# Mutating a nanobody against a Treponema BrnT family toxin

A phenylalanine sat in a target loop at this site, just ahead of a strand with backbone groups available for hydrogen bonding. The target was a BrnT family toxin from Treponema, and the binder was a 115-residue nanobody. All structures and binding effects here were computed predictions, with no experimental measurements.

Target sequence: MTVFSSDDTCEWDSEKNLINIKKHHLSFETASKVFLDPLFLEIPDEEHSETEQRYQGFGNINGIAVVTVFYTERCSDGKERHRLISARGLDPQEKKAYDEFIKSYTGTN

Starting nanobody: QVQLQESGGGLVQPGGSLRLSCAASGSIDGIKNSGWYRQPPGKQREWVATIARHGYALYADSVKGRFAISRDNAKNTVYLQMNDLKPEDTAVYYCNALGRSGRSWGQGTQVTVSS

This is the structural model for those sequences.
């Protein structure tokens, strides 16, 4: 069943949200706030983009936790939304790459 | 709404260079990431490069060391410098922007690498 975020910018399947909470201890409600981060970084998820373009995003939630989200884009009823597929904390390789990205932001013009 | 306009495509010999431009207009203050994708003849669109607002750049493996993405904030323009071009770089190149108003794509510009 599709559920919409309170600010209507995201959507997700309610059963996938329950699975994500159980597996990653992170709700899609909480993870969706990552799109508010002005330093949000999106990269394409080419391995899973055979039928539609999928994306992986990285960002900080409320200045406290860095998360990654996997999503696609949907348009329904004239409203564009990010459809969340999964969300989790960063693994060590992702953390290293993200830290390099953040250093480049603070260390460049 | 953000509008994107590509330019700079054309016919070039192998080993040559081209510089693509992507000019942005409209609600540009909210753009977080910009990038380039390409669609080779008869194939699916593939990612080429991404640039964050502050200039951090990422590249697909197939173009690392040959292509450089950059931005000119004063002109609201993103560039793709393509060096050492190969026949397999032949494609329609699309620019893309993700911002507060959502995602926008340009119309595409043709790059043909042929002797």
């Amino acid at each position: 069943m599709t559920v919409f975020s309170s600010d209507d910018t995201c959507e997700w399947d309610s059963e996938k949200n329950l699975i994500n909470i159980k597996k990653h201890h992170l709700s899609f409600e909480t993870a969706s706030k990552v799109f508010l981060d002005p330093l949000f970084l999106e990269i394409p998820d080419e391995e899973h983009s055979e039928t539609e373009q999928r994306y992986q995003g990285f960002g900080n939630i409320n200045g406290i936790a860095v998360v990654t989200v996997f999503y696609t884009e949907r348009c329904s009823d004239g409203k564009e939304r990010h459809r969340l597929i999964s969300a989790r904390g960063l693994d060590p390789q992702e953390k290293k790459a993200y830290d390099e990205f953040i250093k480049s932001y603070t260390g460049t013009n | 709404q953000v509008q994107l306009q590509e330019s700079g495509g054309g016919l070039v010999q192998p080993g040559g260079s081209l510089r693509l431009s992507c000019a942005a207009s409209g609600s540009i203050d909210g753009i977080k990431n910009s990038g380039w994708y390409r669609q080779p003849p008869g194939k699916q669109r593939e990612w080429v490069a991404t640039i964050a607002r502050h200039g951090y750049a990422l590249y697909a493996d197939s173009v690392k060391g040959r292509f450089a993405i950059s931005r000119d904030n004063a002109k609201n323009t993103v560039y793709l410098q393509m060096n050492d071009l190969k026949p397999e770089d032949t494609a329609v190149y699309y620019c893309n922007a993700l911002g507060r108003s959502g995602r926008s794509w340009g119309q595409g510009t043709q790059v043909t690498v042929s002797s």

Numbering ran sequentially along each chain rather than following an antibody scheme. A script chose mutations to the nanobody, each round building on the best design so far, called the template.

## Round 1

Asn33Thr, His54Asn, Tyr56Arg and Leu98Ala came together. Asn33 (CDR1) had hydrogen-bonded to the backbone of target Phe40 and Glu42. His54 and Tyr56 (CDR2) had met target Phe101 and Ser104, and Leu98 (CDR3) target Phe40 and Glu42.

The variant probably bound far worse, by prediction. No reliable pose emerged, so no single mutation could be blamed.

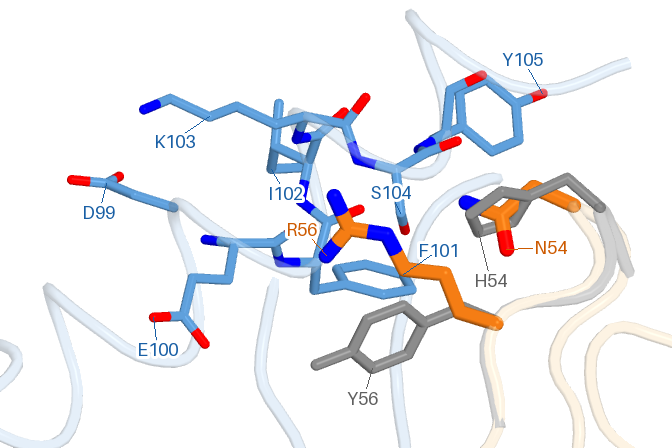
Tyr56Arg and His54Asn, overlaid on the template's pose near target Phe101, Ser104 and Tyr105, with old side chains gray, new ones orange and target residues blue. Dashes in these pictures mark polar contacts in a single prediction; the text goes by what most predictions agree on, which may be fewer bonds.

## Round 2

This round combined Ala52Lys, Tyr56Gln, Leu98His and Ser101Asp. Ala52 (CDR2) and Tyr56 had leaned on target Phe101, and Leu98 on target Phe40 and Glu42. Ser101 (CDR3) had no consistent partner.

The variant was predicted to perform far worse than the template. Its placement was uncertain, though polar groups may have suited those greasy contacts poorly.

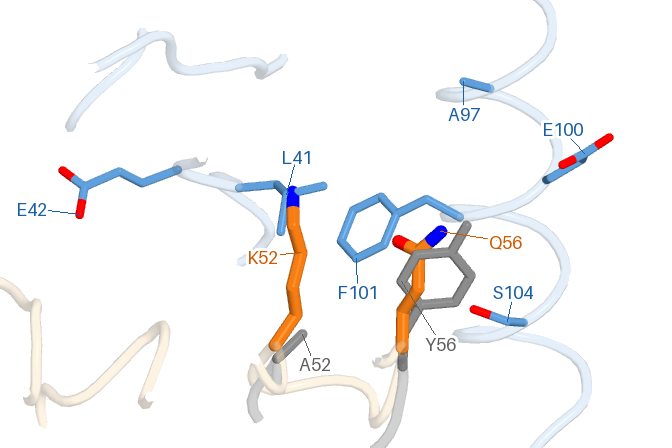
Tyr56Gln and Ala52Lys, overlaid on the template's pose near target Leu41 and Phe101.

## Round 3

Lys32Leu changed a CDR1 residue that had rested on target Phe40 and hydrogen-bonded to the backbone of target Phe35.

The modelled complex seemed much more tightly bound, and this became the template. Leu32 nestled against both phenylalanines, which likely preferred a compact hydrocarbon to a charged chain. CDR3 also gained backbone hydrogen bonds to target His82 and a contact with target Thr9, while binder His54 lost its bond to target Tyr105.

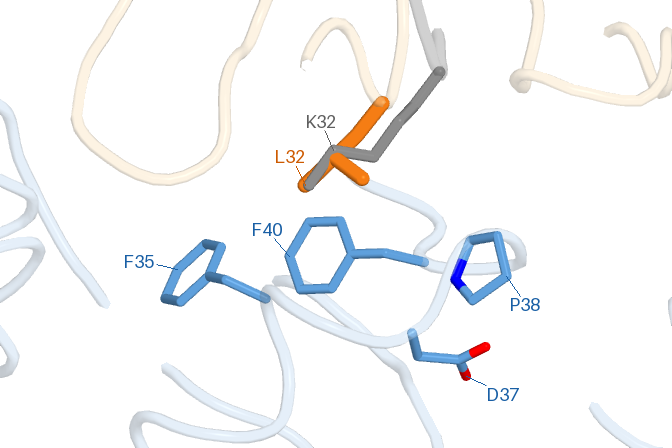
Lys32Leu beside target Phe35 and Phe40.

## Round 4

Ala52Asn replaced a small side chain that now only grazed target Leu41.

Predicted binding was about equal, so the template stayed. Asn52 hydrogen-bonded to the backbone of target Leu39, perhaps only repaying the cost of taking an amide out of water.

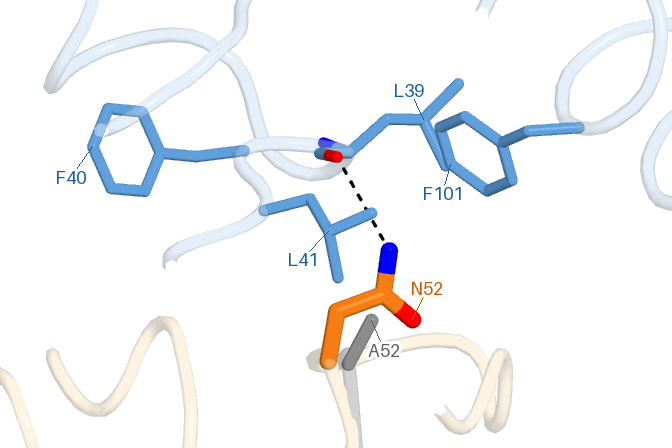
Ala52Asn near target Leu39 and Leu41.

## Round 5

Gly102Ser added a side chain in CDR3, where the glycine had brushed target Glu80 and His82.

The variant was predicted to perform on par with the template and was not kept. Ser102 leaned on Glu80, but binder Arg103 lost its backbone hydrogen bond to that residue, possibly an even trade.

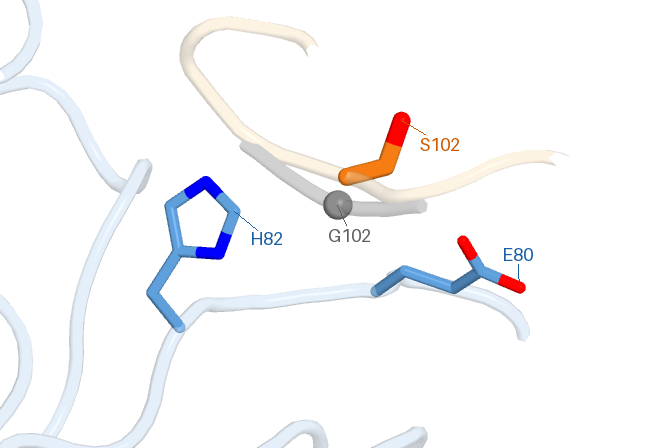
Gly102Ser near target Glu80 and His82.

## Round 6

Leu32Lys, Tyr56Phe, Gly99Ala and Gly102Ser were combined. Leu32 had covered target Phe35 and Phe40, and Tyr56 target Phe101 and Ser104. Gly99 (CDR3) had bonded through its backbone to target His82, which Gly102 skimmed.

The modelled complex seemed far more loosely bound. Lys32 resumed its old contacts, Phe56 kept only Phe101, and CDR3 lost backbone bonds to target Glu80, Arg81 and His82. Given round 3, the lysine was the likeliest culprit.

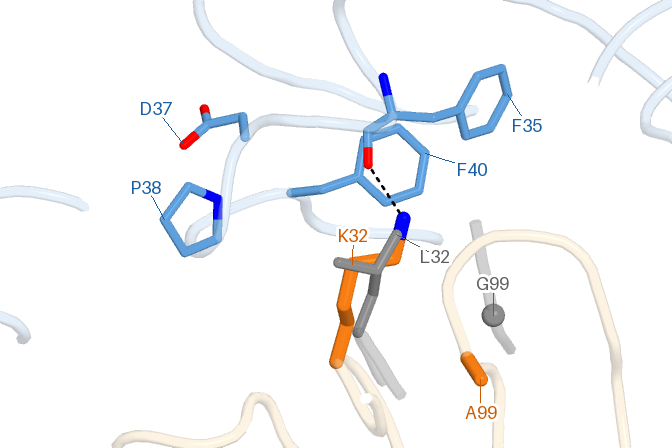
Leu32Lys and Gly99Ala, with target Phe35 and Phe40.

## Round 7

Gly99Thr put a branched side chain on the glycine whose backbone bonded to target His82.

The variant probably bound about equally in the model, leaving the template unchanged. Thr99 kept that bond. New binder contacts with target Pro38 and Phe35 may have been offset by binder Ser101 losing its backbone pairing with target Arg81.

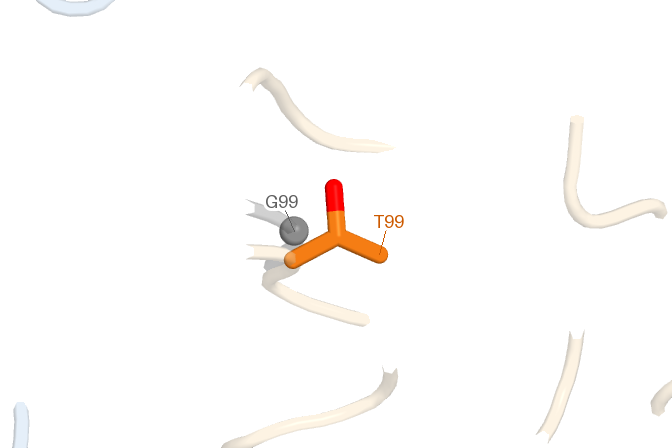
Gly99Thr, with no target residue near enough to draw.

## Round 8

Ala52Asn, His54Val, Gly99Thr and Arg100Lys came together. Ala52 had grazed target Leu41, His54 had lain against target Leu39 and Tyr105, and Gly99 and Arg100 had bonded through their backbones to target His82.

The variant was predicted to outperform the template and replaced it. Val54 reached target Phe101 as well as Leu39 and Tyr105, Asn52 bonded to the Leu39 backbone, and Lys100 lay along target Thr9 and Phe35. Since Ala52Asn and Gly99Thr had each been neutral alone, the gain likely involved Val54, Lys100 or the combination.

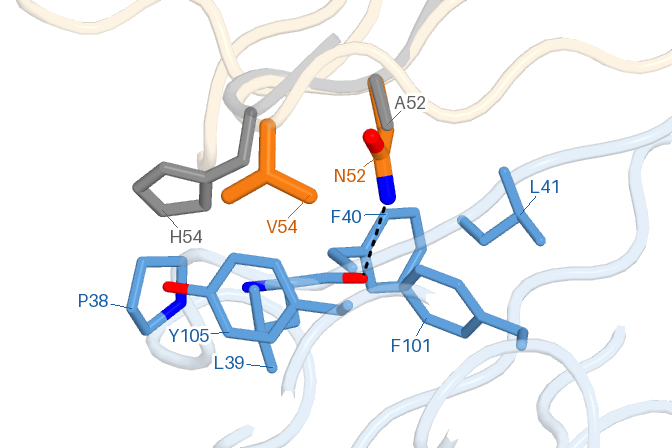
His54Val and Ala52Asn among target Leu39, Leu41, Phe101 and Tyr105.

## Round 9

The mutations were Leu32Phe, Asn52Gly, Arg53Lys and Arg103Phe. Leu32 had touched target Phe35 and Phe40, Asn52 target Leu39 and Leu41, and Arg53 (CDR2) target Pro38. Arg103 had formed salt bridges with target Glu42 and Glu73 and a hydrogen bond with target Tyr55.

The complex seemed far looser in the prediction, which gave no dependable pose. Removing a positive charge from between glutamates was one plausible cause.

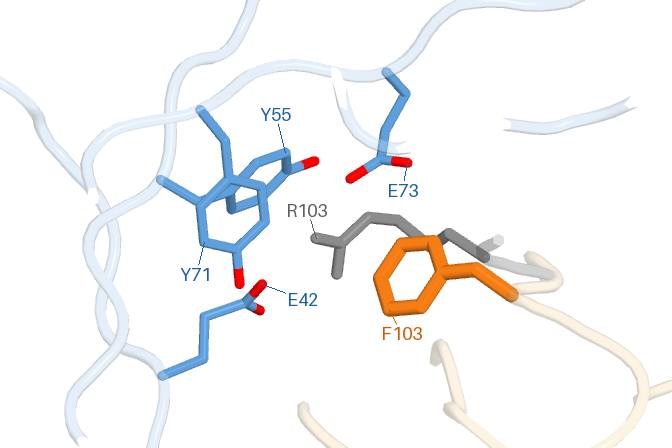
Arg103Phe, overlaid on the template's pose near target Glu42, Tyr55 and Glu73.

## Round 10

Leu98Val shortened the side chain resting on target Phe40 and Glu42.

Computed binding was about equal, and leucine stayed. Val98 only brushed those residues and target His82, suggesting that close packing here was not essential.

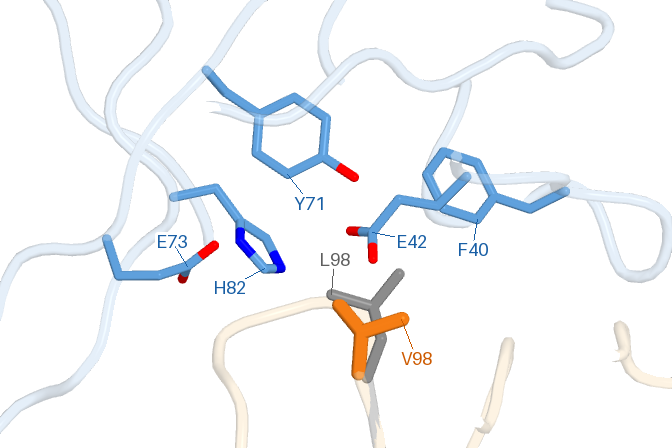
Leu98Val near target Phe40, Glu42 and His82.

## Round 11

Leu58Val trimmed a CDR2 residue lying against target Leu41.

The variant was predicted to match the template and was set aside. Val58 still reached Leu41, although binder Asn52 no longer did. A smaller hydrophobe apparently sufficed.

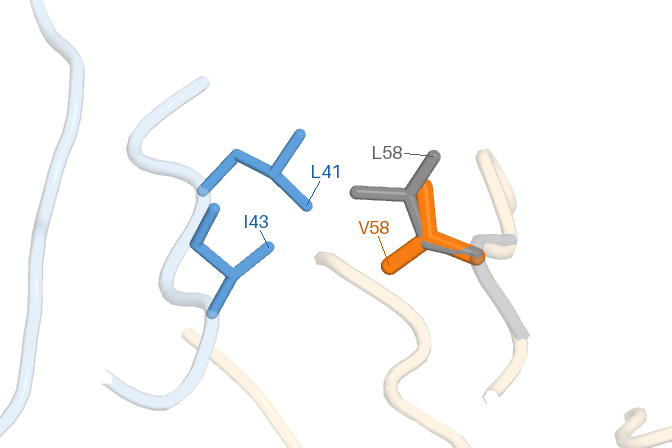
Leu58Val beside target Leu41 and Ile43.

## Round 12

Leu58Gln put an amide at that same contact with target Leu41.

The modelled complex seemed more loosely bound. Gln58 still touched Leu41, so the likely issue was chemistry: unlike leucine or valine, it brought a polar group to a surface that could not hydrogen-bond with it.

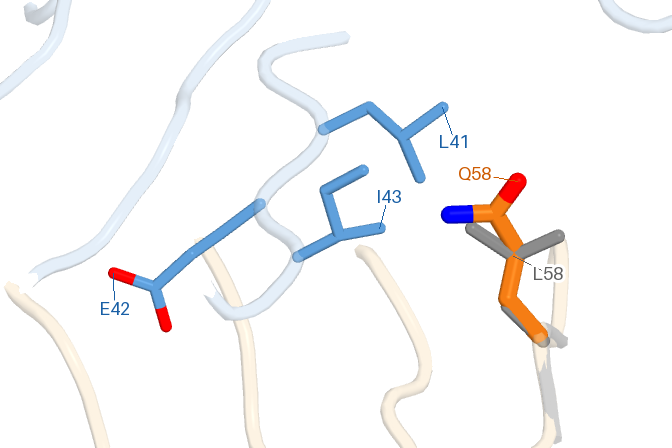
Leu58Gln beside target Leu41 and Ile43.

## Round 13

This round joined Thr50Ser, Val54Phe, Lys100Ala and Arg103Phe. Thr50 (CDR2) had skimmed target Glu42, and Val54 had met target Leu39, Phe101 and Tyr105. Lys100 had lain along target Thr9 and Phe35, while Arg103 paired with target Glu42 and Glu73.

The variant probably bound far worse, according to the model, and could not be placed reliably. It shared Arg103Phe with round 9, which raised suspicion without isolating that mutation.

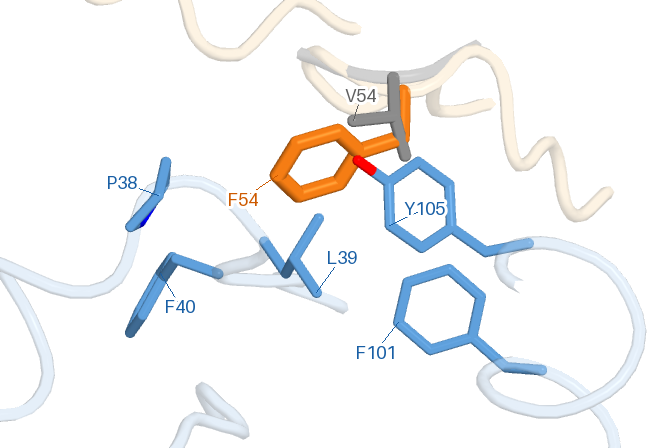
Val54Phe, overlaid on the template's pose near target Leu39, Phe101 and Tyr105.

## Round 14

Gly102Tyr placed a large ring where the glycine backbone had bonded to target His82.

Predicted performance was level with the template, which stayed. Tyr102 rested on target Glu80 instead, and binder Arg103 lost some packing against target Glu73. As with serine, there seemed to be room but little to gain.

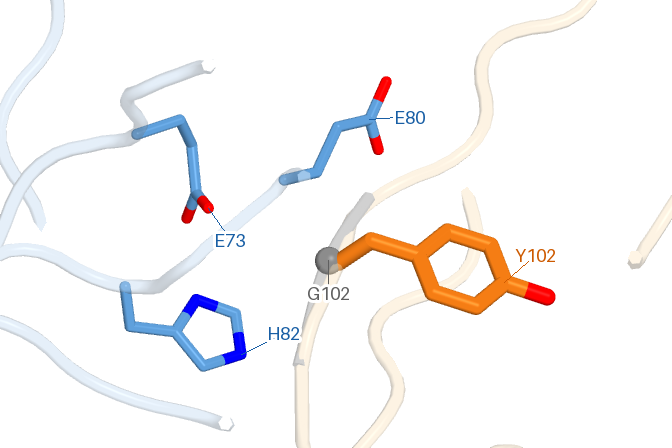
Gly102Tyr near target Glu73, Glu80 and His82.

## Round 15

Leu32Trp enlarged the residue seated against target Phe35 and Phe40.

The computed complex seemed far more loosely bound. Trp32 merely grazed target Phe35 and Leu36. Binder Leu98 shifted from target Phe40 and Glu42 to His82, and binder Thr99 lost its His82 bond. The indole was probably too bulky, so hydrophobicity alone was not enough.

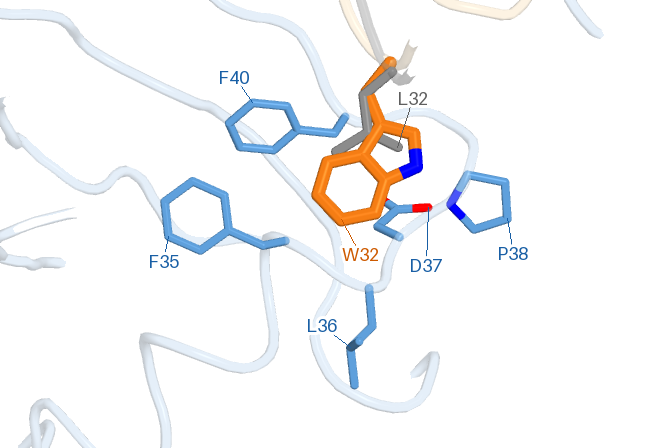
Leu32Trp near target Phe35, Leu36 and Phe40.

## Round 16

Arg53Ala, Leu58Lys, Leu98Tyr and Ser101His were combined. Arg53 had touched target Pro38, Leu58 target Leu41, and Leu98 target Phe40 and Glu42. Ser101 had met target Thr9 and paired backbones with target Arg81.

Predicted binding was far worse, with no trustworthy pose. A charge at position 58 may have hurt, as glutamine had, but the cause remained unresolved.

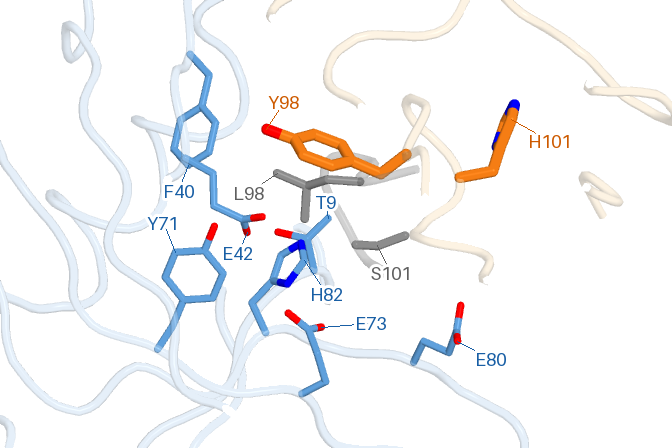
Leu98Tyr and Ser101His, overlaid on the template's pose near target Thr9, Phe40 and His82.

## Round 17

Tyr56Phe removed the hydroxyl from a ring lying against target Leu41 and Phe101.

The variant was expected to perform on par with the template and was not adopted. Phe56 kept both contacts, suggesting that the ring did the work.

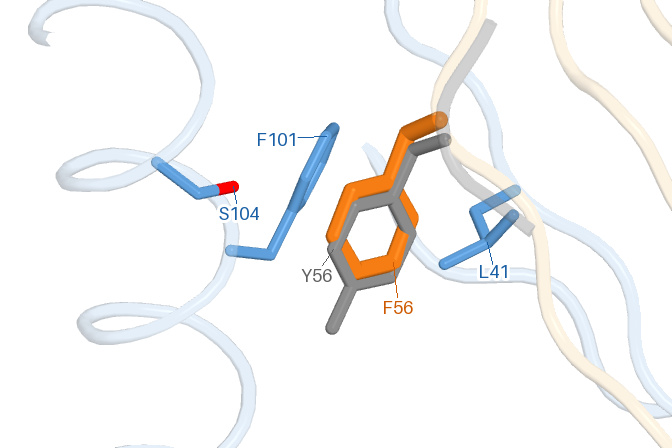
Tyr56Phe beside target Leu41 and Phe101.

## Round 18

Thr50Val swapped a hydroxyl for a methyl on a residue that skimmed target Glu42.

The modelled complex seemed just as tightly bound, and threonine stayed. Val50 only brushed target Leu41 and Glu42, probably too lightly for polarity to matter.

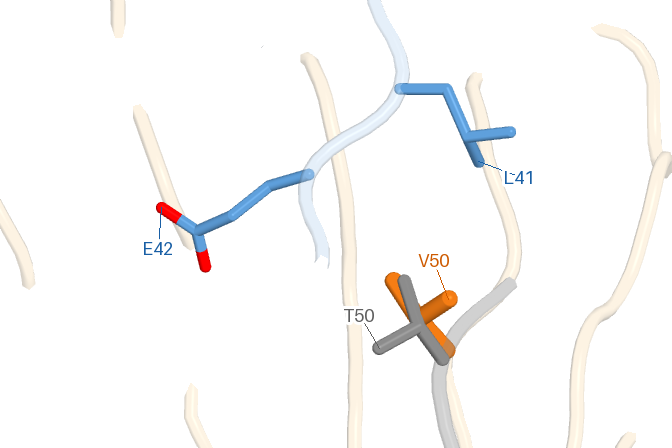
Thr50Val near target Leu41 and Glu42.

## Round 19

Asn52Ser, Val54His, Lys100Arg and Gly102Ser came together. Asn52 had bonded to target Leu39, and Val54 had met target Leu39, Phe101 and Tyr105. Lys100 had touched target Thr9 and Phe35, and Gly102 had bonded to target His82.

The variant probably bound far worse, as modelled. Ser52 lacked the Leu39 bond, His54 missed Phe101, and Arg100 traded Thr9 for target Leu36. Binder Leu32 also left Phe35, and binder Ser101 lost its pairing with target Arg81. Reversing part of round 8 likely contributed, though nothing was isolated.

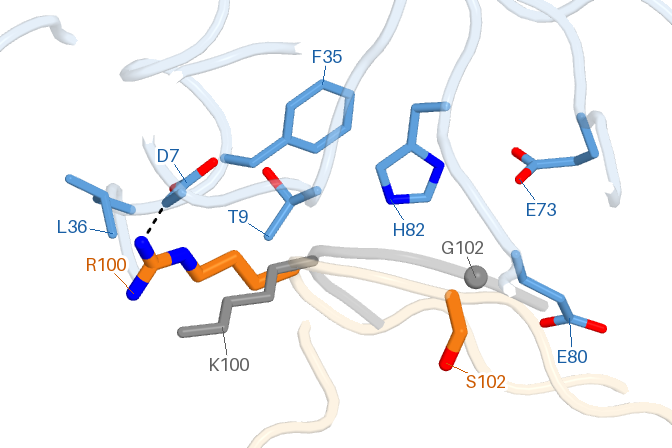
Lys100Arg and Gly102Ser near target Thr9, Phe35, Glu80 and His82.

## What the predictions favored

The best design came from round 8 and carried Lys32Leu, Ala52Asn, His54Val, Gly99Thr and Arg100Lys. It was predicted to bind far better than the starting nanobody, with a confidently modelled interface.

Final nanobody: QVQLQESGGGLVQPGGSLRLSCAASGSIDGILNSGWYRQPPGKQREWVATINRVGYALYADSVKGRFAISRDNAKNTVYLQMNDLKPEDTAVYYCNALTKSGRSWGQGTQVTVSS

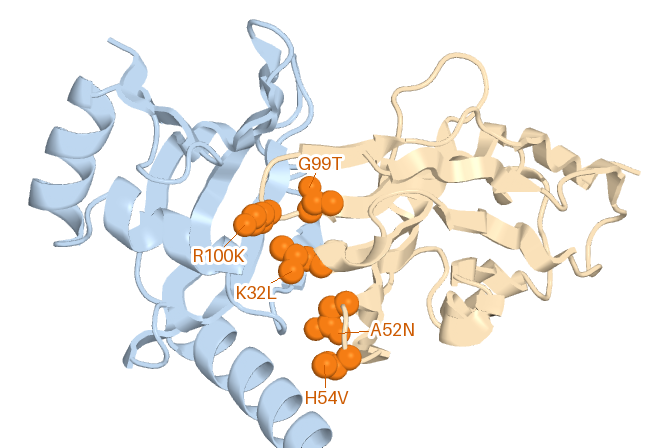
The whole final complex, with the target pale blue, the binder pale orange and side chains differing from the start as orange spheres.

The clearest predicted preference was for leucine at binder position 32, against target Phe35 and Phe40. The hydrophobic surface of target Leu39, Leu41, Phe101 and Tyr105 suited an aromatic ring at binder 56, leucine or valine at 58 and, less certainly, valine at 54.

Polar anchors completed the modelled interface. Binder Asn33 and Asn52 bonded to the target backbone between Leu39 and Glu42, the CDR3 backbone held target Arg81 and His82, and binder Arg103 bridged target Glu42 and Glu73, although that arginine was never mutated alone. Binder positions 50, 98, 99 and 102 tolerated the single mutations tried.

The predictions favored keeping those anchors and avoiding lysine or tryptophan at binder 32, a polar side chain at 58 and, more tentatively, loss of the positive charge at 103.